The target is a copper amine oxidase-like N-terminal domain-containing protein from Streptosporangiaceae.

Target sequence: MASGVYLPTMEDILDATGLALAWDAEDHQAALYNATRASAANYNGDTAYSSTNEIVGTGYDAGGELLATTAFTRPGSGLMKFSSAAVQWEGSTLSGVAHIDVYAAAVAGDPLMFGVTISPVNTSDGTLLVTPHSNGLVTFDLTP

Starting antibody Fv, with heavy (HC) and light (LC) variable domains each numbered sequentially: VH: EVQLVESGGGLVQPKGSLKLSCAASGFTFEHSNMNWVRQAPGKGLEWVARIELEDRGGVTYYADSVKDRFTISRDDSQSMLYLQMNNLKTEDTAMYYCVRRTFHYWGQGTSVTVSS VL: DIQMTQSPASLSASVGETVTITCRASGNIINKLAWFQQKQGKSPQLLVYNANNLLDGVPSRFSGSGSGTQYSLKINSLQPEDFGSYYCQHKYNLPYTFGGGTKLEIK

Co-folded model of the target and the binder:
């Protein structure tokens, strides 16, 4: 599975006794990973941020970058949209970036929200820029 | 909720020692690089020290003003950050803040006064 | 080490005015600059990171701008809760040095 929403976190949010996680909170972080994480990501079972296979390089700090201007909105019939401002790693020298996890860094357990797998990219004293699509980072389609 | 609670401040004589503690809760402490920042009375902010994840080697960094006198450490099993301060000088008098990697969560601070 | 020169050191303004605080870095910090607000007796609070990313919950009358060695925090239409001290900080490399601060006081 290349990209997806982590089901254990979604289950805990929707459970009456589960996780109190606001998708539009400003505490969420985007962390970068290599291709080993990209192929091993388990959207049915992975629960929390891990530094395993996280990118190491100049301009990248373990745990990643804060998401700014997060929003969870209703863009149209049956749809929910999660979005944020673009996130970037300036002045970076990174190798083999192939996966992005977004997690709730201010919630106990650092629960994983969703992941995005990309074709591997490098930077050499440059900028890695992640720009949300106009449809957001995640769309929930609840249409019948 | 993220909380950082410092303790261990007090009055100490020059050349004395003091160990500050910071209790962390509301996040997985072992997944975060941590910092100490200080503020002398009526003065600005000064970054003091940083410690990285144990998974990344637990590397430590210090401001030149405190290098070789202060030691930052962490106990991930207890979610505790520490600052051992040795050979204290009057210019070390400050409020000491425990600060999470992104600088978005700060503790309330613990006061250290170095005075004869 | 990169030094941060913050100006002005103090500023008096009335509610409703627009103010600008500046920081100059001694070397290029490639937008790795944060702004903090500190109320008297309280811990600093992050307002802006990476030069222009406004932390959620911070009113939109605050904005950060700049690049290279020159950065600014602008506060439009000042409110009573905006008075206090402001600090810039770079996170380009260690040490993460702060500007000297700006005390914003009501006129």
């Amino acid at each position: 599975m290349a990209s997806g929403v982590y089901l254990p976190t979604m289950e805990d949010i929707l459970d009456a006794t589960g996780l109190a996680l606001a998708w539009d909170a400003e505490d969420h972080q985007a962390a970068l990973y290599n291709a080993t994480r990209a192929s091993a990501a388990n959207y049915n079972g992975d629960t929390a941020y891990s530094s395993t296979n996280e990118i190491v390089g100049t301009g990248y700090d373990a745990g990643g970058e804060l998401l700014a201007t997060t929003a969870f909105t209703r863009p149209g019939s049956g749809l929910m949209k999660f979005s944020s401002a673009a996130v970037q790693w300036e002045g970076s020298t990174l190798s083999g970036v192939a996966h992005i996890d977004v997690y709730a860094a201010a919630v106990a357990g650092d629960p994983l929200m969703f992941g995005v797998t990309i074709s591997p990219v490098n930077t050499s004293d440059g900028t890695l820029l992640v720009t949300p699509h106009s449809n957001g980072l995640v769309t929930f389609d609840l249409t019948p | 909720e993220v909380q950082l609670v410092e303790s261990g401040g007090g009055l100490v004589q020059p050349k004395g020692s003091l160990k500050l503690s910071c209790a962390a809760s509301g996040f997985t402490f072992e997944h975060s690089n941590m910092n100490w920042v200080r503020q002398a009375p009526g003065k600005g902010l000064e970054w003091v020290a940083r410690i990285e994840l144990e998974d990344r080697g637990g590397v430590t960094y210090y401001a030149d003003s405190v290098k070789d006198r202060f030691t930052i450490s962490r106990d991930d099993s207890q979610s505790m950050l520490y600052l051992q301060m040795n050979n204290l000088k009057t210019e070390d008098t400050a409020m000491y803040y425990c600060v999470r990697r992104t600088f978005h969560y700060w503790g309330q601070g613990t006061s250290v006064t170095v005075s004869s | 080490d990169i030094q941060m020169t913050q100006s002005p050191a103090s500023l008096s303004a009335s509610v409703g005015e627009t103010v600008t605080i500046t920081c100059r870095a001694s070397g290029n910090i490639i937008n790795k600059l944060a702004w903090f607000q500190q109320k008297q007796g309280k811990s600093p609070q992050l307002l802006v990171y990476n030069a222009n990313n406004l932390l959620d919950g911070v009113p939109s009358r605050f904005s950060g701008s700049g690049s290279g060695t020159q950065y600014s925090l602008k506060i439009n239409s000042l409110q009573p809760e905006d008075f206090g001290s402001y600090y810039c900080q770079h996170k380009y490399n260690l040490p993460y040095t702060f500007g000297g601060g700006t005390k914003l006081e009501i006129k």

All structures and effects on binding described here are computed, not measured.

## Step 1: HC 56 and LC 49, 53, 54

HC R56K + LC Y49A + LC N53T + LC L54G is predicted to destabilize the complex severely. No reliable binding pose emerges. In the starting design, HC R56 forms a salt bridge with target E54, and LC Y49 lies against target L66 and A68. Lysine has less reach and alanine has no ring, so either could contribute.

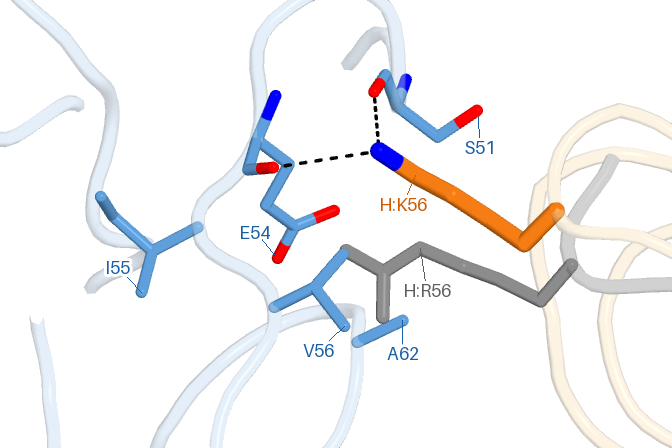
HC R56K near target E54, I55 and V56, with the old side chain gray, the new one orange and target residues blue. In every panel, a dashed line is a polar contact in that particular model; the text follows the consensus of the predictions, so the two can differ.

## Step 2: HC 27, 53, 102 and LC 30

Large destabilization is predicted for HC F27Q + HC L53V + HC T102I + LC I30V. The model cannot place this variant with confidence. The last three replacements reshape side chains that rest on target A62, L66 and E90, respectively, but their effects cannot be separated.

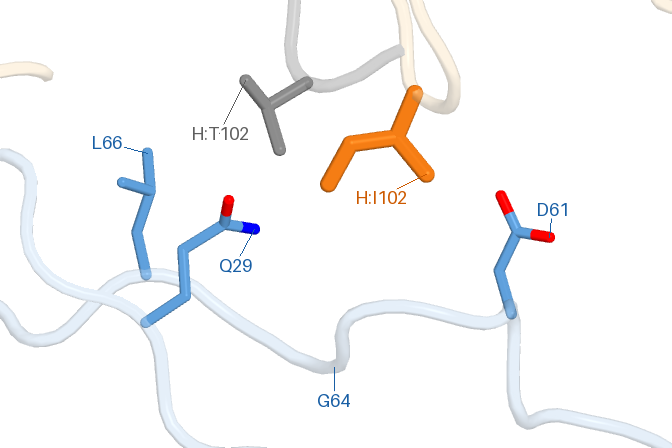
HC T102I with target Q29, D61, G64 and L66.

## Step 3: HC 28, 56, 101 and LC 54

HC T28A + HC R56N + HC R101H + LC L54V is predicted to destabilize the complex greatly. The pose is uncertain. The original arginines pair with target E54 and D61, and their shorter, mostly neutral substitutes probably cannot do the same.

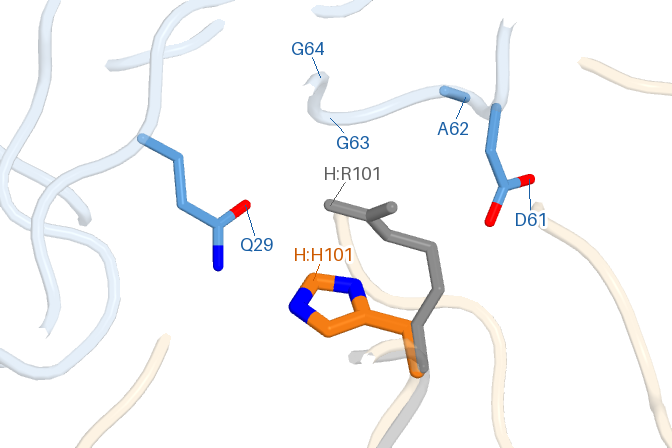
HC R101H, laid onto the earlier pose, with target Q29, D61 and A62.

## Step 4: HC 33, 53, 101 and LC 55

With HC N33Q + HC L53Y + HC R101S + LC L55V, the complex is predicted to be far less stable. There is no dependable structure to inspect. HC N33 and HC R101 both engage target D61, so disturbing them together is a plausible cause.

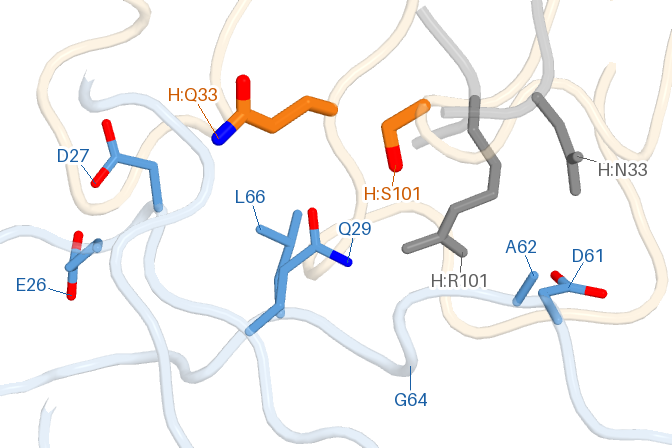
HC R101S + HC N33Q near target Q29, D61 and A62.

## Step 5: LC 49

LC Y49F is predicted to stabilize the complex and becomes the current lead. This framework ring still covers target L66 and A68 but gives up its hydroxyl's hydrogen bonds to their backbone. Nearby, LC D56 escapes a close approach to the like-charged target E26 and bonds to the backbone of target T69 and T70. Ring packing appears to matter more than the hydroxyl, and the benefit may be partly indirect.

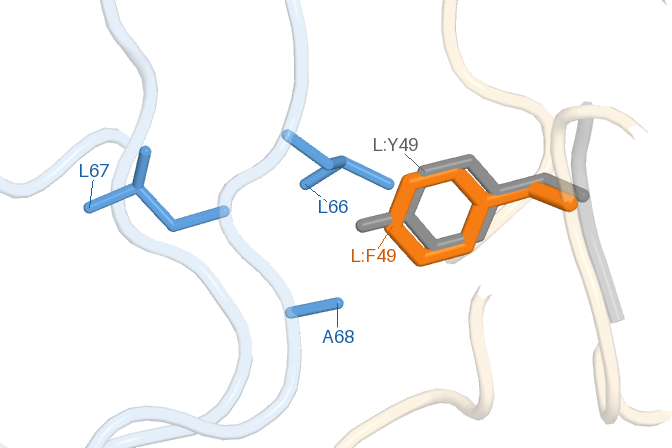
LC Y49F beside target L66, L67 and A68.

## Step 6: HC 102 and LC 54

HC T102R + LC L54I is predicted to destabilize the complex relative to the current lead. The arginine keeps contact with target L66 and adds a salt bridge to target E65, while LC 54 remains peripheral. However, HC R101 loses packing on target D61, and HC H104 on target E26. The larger side chain may crowd its CDR-H3 neighbors.

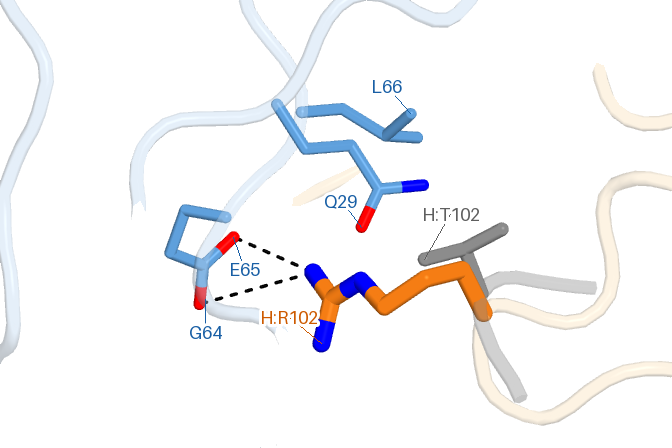
HC T102R with target Q29, G64, E65 and L66.

## Step 7: HC 31 and LC 32, 53, 56

Stabilization is predicted for HC H31N + LC K32H + LC N53Y + LC D56N, and all four replacements enter the current lead. LC Y53 extends the asparagine's contact with target A68 to A85 and Q88, and hydrogen-bonds to the target A86 backbone. LC N56 removes a negative charge beside target E26 and adds a bond to the target D24 backbone. HC N31 picks up a bond to the target Y49 backbone, while LC H32 preserves the contacts with target E90. Broader packing and less repulsion are reasonable explanations, though no replacement is isolated.

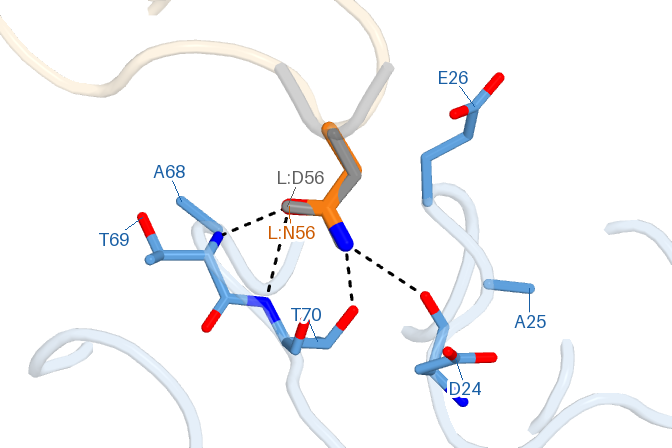
LC D56N among target D24, E26, T69 and T70.

## Step 8: HC 31, 55, 56 and LC 31

HC N31F + HC D55E + HC R56K + LC N31L is predicted to destabilize the complex sharply. The variant has no trustworthy pose. The two asparagines hydrogen-bond to target D110 and E90, respectively, which nonpolar side chains cannot do. HC R56K also recurs from step 1, again with other replacements obscuring its effect.

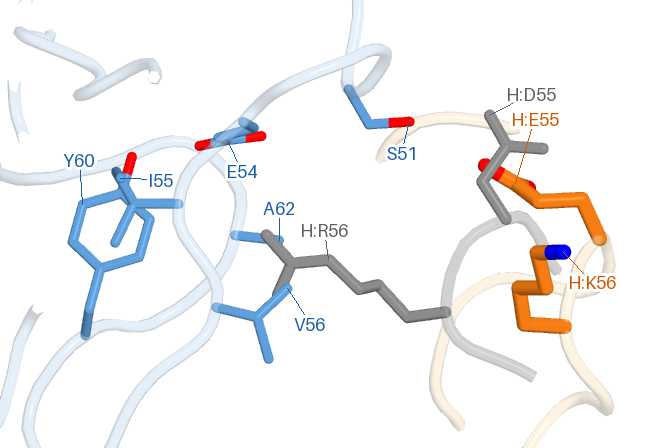
HC R56K + HC D55E, laid onto the earlier pose, near target S51, E54 and V56.

## Step 9: HC 50, 53, 105 and LC 49

The prediction for HC R50K + HC L53G + HC Y105W + LC F49W is a much less stable complex. How it would dock is unresolved. Lysine may weaken the HC R50 salt bridge to target D61, and the tryptophans may be too bulky against target D27 and L66.

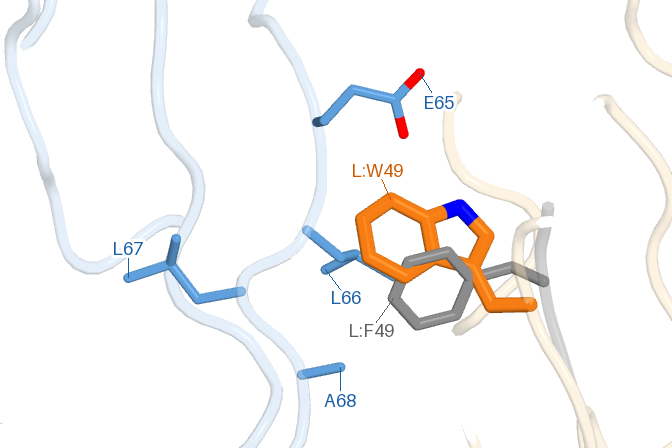
LC F49W with target E65, L66, L67 and A68.

## Step 10: HC 104 and LC 31, 49, 54

HC H104F + LC N31L + LC F49R + LC L54P is predicted to destabilize the complex strongly. LC R49 gains a salt bridge to target E65 but stops covering target A68, and LC N50 switches from target E65 to E90. LC L31 loses the hydrogen bond to target E90, while HC F104 trades one to target D27 for wider packing. As in step 6, a new charge pair with target E65 brings no net predicted gain.

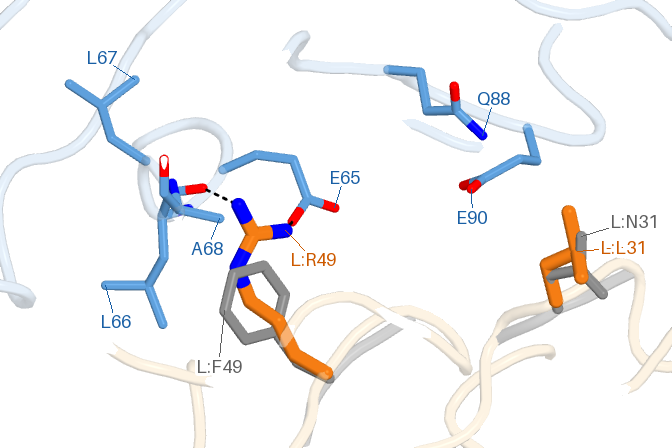
LC F49R + LC N31L with target E65, L66, A68 and E90.

## Step 11: HC 101 and LC 53

A less stable complex is predicted with HC R101I + LC Y53L. The arginine pairs with target D61 and hydrogen-bonds to target Q29 and the backbone of A62, G63 and G64, whereas isoleucine only grazes target D61. LC L53 keeps target A68 but loses the tyrosine's reach to A85, A86 and Q88. Both losses could contribute.

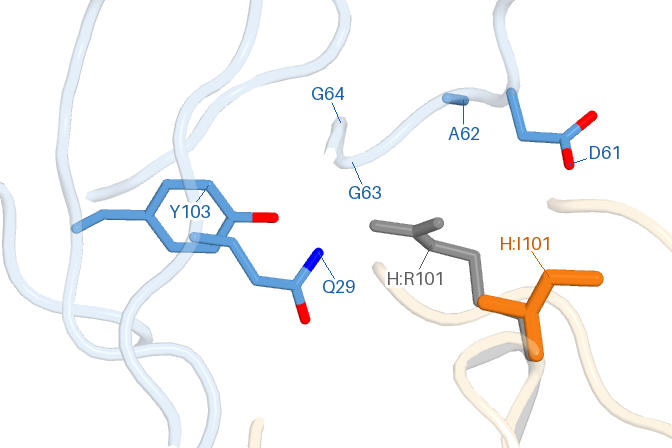
HC R101I with target Q29, D61, A62, G63 and G64.

## Step 12: HC 101

On its own, HC R101L is predicted to destabilize the complex. Leucine merely brushes target Q29 and A62, and the salt bridge and hydrogen bonds disappear. This isolates the position and suggests that the acidic, glycine-rich target loop needs arginine's charge and hydrogen-bond donors.

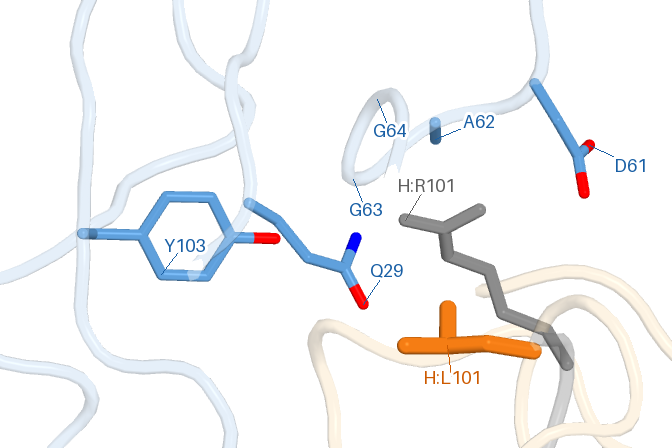
HC R101L near target Q29, D61, A62 and G63.

## Step 13: HC 31 and LC 49

HC N31E + LC F49P is predicted to cause a major loss of complex stability. No convincing pose is found. Glutamate would bring a negative charge toward target D110, while proline removes the ring over target L66 and A68 and may distort the framework.

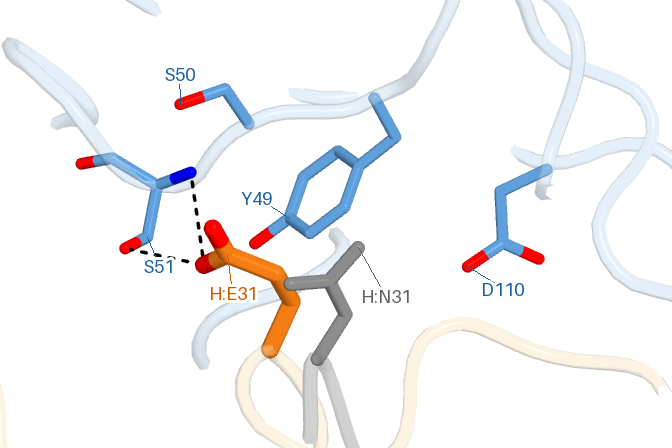
HC N31E with target Y49, S50, S51 and D110.

## Step 14: HC 27

Predicted stability is essentially unchanged by HC F27T, and the current lead stays. Phenylalanine only skims the target here, whereas threonine hydrogen-bonds to target D110 and the A105 backbone. The new bonds may just repay the cost of removing water from those polar groups.

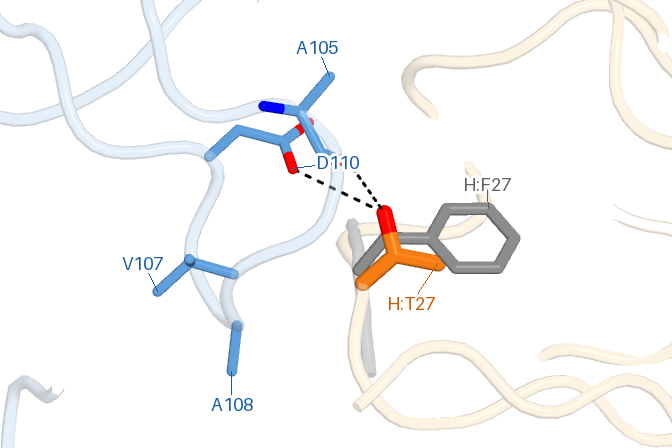
HC F27T with target A105, V107, A108 and D110.

## Step 15: HC 27

HC F27V is predicted neither to stabilize nor to destabilize the complex appreciably, and is not carried forward. Valine rests on target A106, while backbone bonds from HC T28 to target D110 and from LC N56 to target D24 drop out. With aromatic, polar and aliphatic residues faring alike, this position seems tolerant.

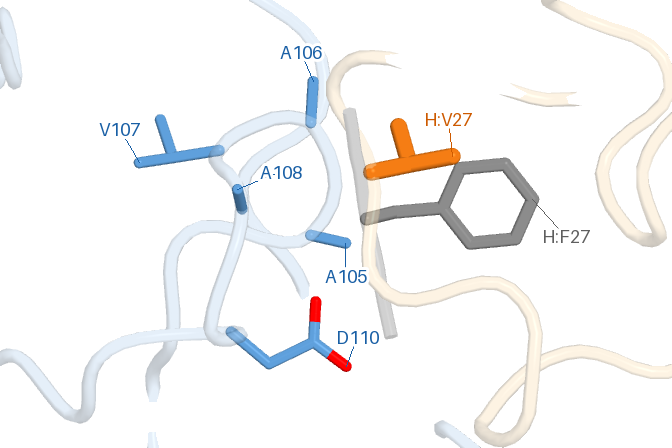
HC F27V beside target A105, A106 and D110.

## Step 16: HC 55 and 104

HC D55P + HC H104L is predicted to stabilize the complex, and both replacements join the current lead. Proline gives up the hydrogen bond to target S51. Leucine gives up the one to target D27 but still packs there. These contacts do not explain the gain. Proline might stiffen CDR-H2, or removing an aspartate might suit the acidic target.

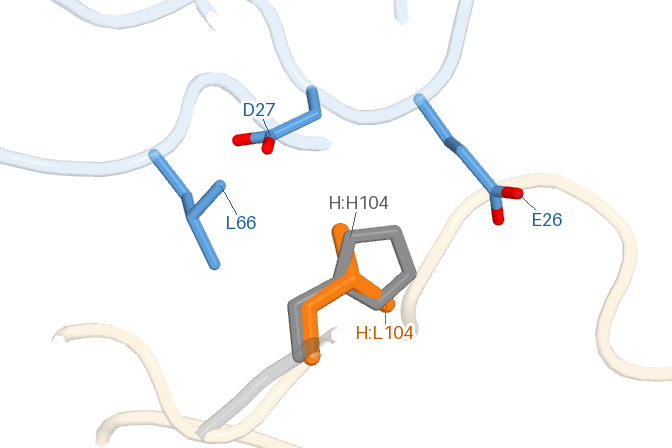
HC H104L with target E26, D27 and L66.

## Step 17: HC 28, 102 and LC 30, 49

Marked destabilization of the complex is predicted for HC T28N + HC T102N + LC I30G + LC F49Y. HC N102 trades packing on target L66 for a hydrogen bond to target Q29, and LC G30 loses most contact with target E90 and G91. The salt bridges from HC R101 to target D61 and HC R100 to target D27 also break. These losses apparently outweigh the restored backbone bonds of LC Y49 and new contacts around target D110.

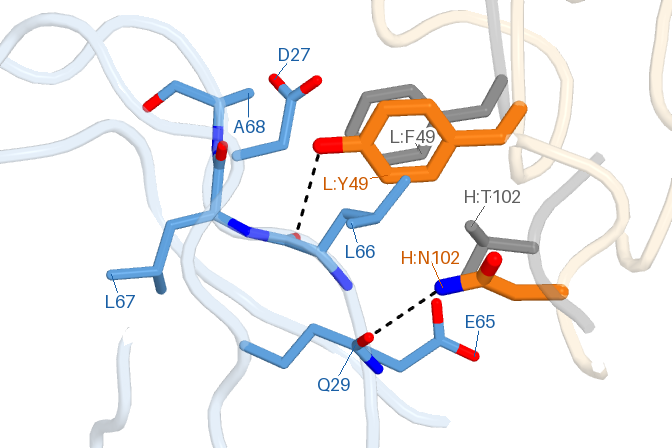
LC F49Y + HC T102N with target Q29, L66 and A68.

## The resulting design

The best design is the lead from step 16, predicted to form a far more stable complex than the start, with a confidently modelled interface. It carries HC H31N + HC D55P + HC H104L + LC K32H + LC Y49F + LC N53Y + LC D56N.

Final sequence: VH: EVQLVESGGGLVQPKGSLKLSCAASGFTFENSNMNWVRQAPGKGLEWVARIELEPRGGVTYYADSVKDRFTISRDDSQSMLYLQMNNLKTEDTAMYYCVRRTFLYWGQGTSVTVSS VL: DIQMTQSPASLSASVGETVTITCRASGNIINHLAWFQQKQGKSPQLLVFNANYLLNGVPSRFSGSGSGTQYSLKINSLQPEDFGSYYCQHKYNLPYTFGGGTKLEIK

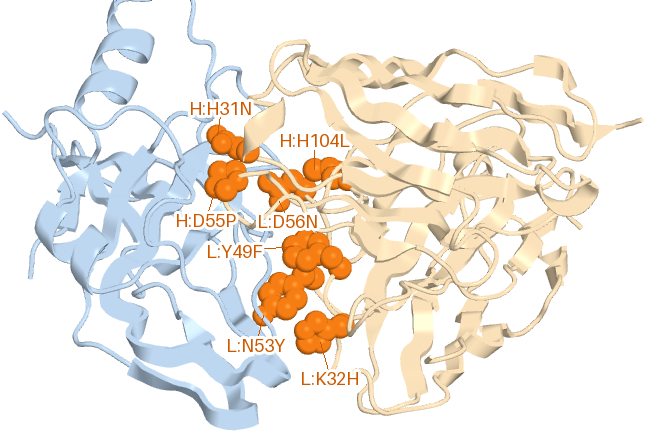
The final complex, with the target pale blue, the binder pale orange and side chains that differ from the start as orange spheres.

## What the target favors

The predictions favor a binder that meets this acidic surface with well-placed arginines and neutral hydrogen-bond donors. The clearest case is HC R101, which engages target D61 and the following loop backbone, supported at target D61 by HC N33 and HC R50. HC R56 and HC R100 pair with target E54 and D27, though neither is tested alone. Asparagines at HC 31, LC 31 and LC 56 suit the surroundings of target D110, E90 and E26, respectively.

Over target L66 and A68, the predictions favor phenylalanine at LC 49, flanked by HC T102 and by LC Y53 reaching toward target Q88. HC P55 and HC L104 are favored as a pair, and HC 27 has room for variation.

They argue against replacing HC R101 with an aliphatic residue. Less certainly, since the evidence comes from combined replacements, they disfavor acidic side chains near target E26 or D110, losing the LC 49 ring, and adding arginines that reach target E65 at the expense of existing packing.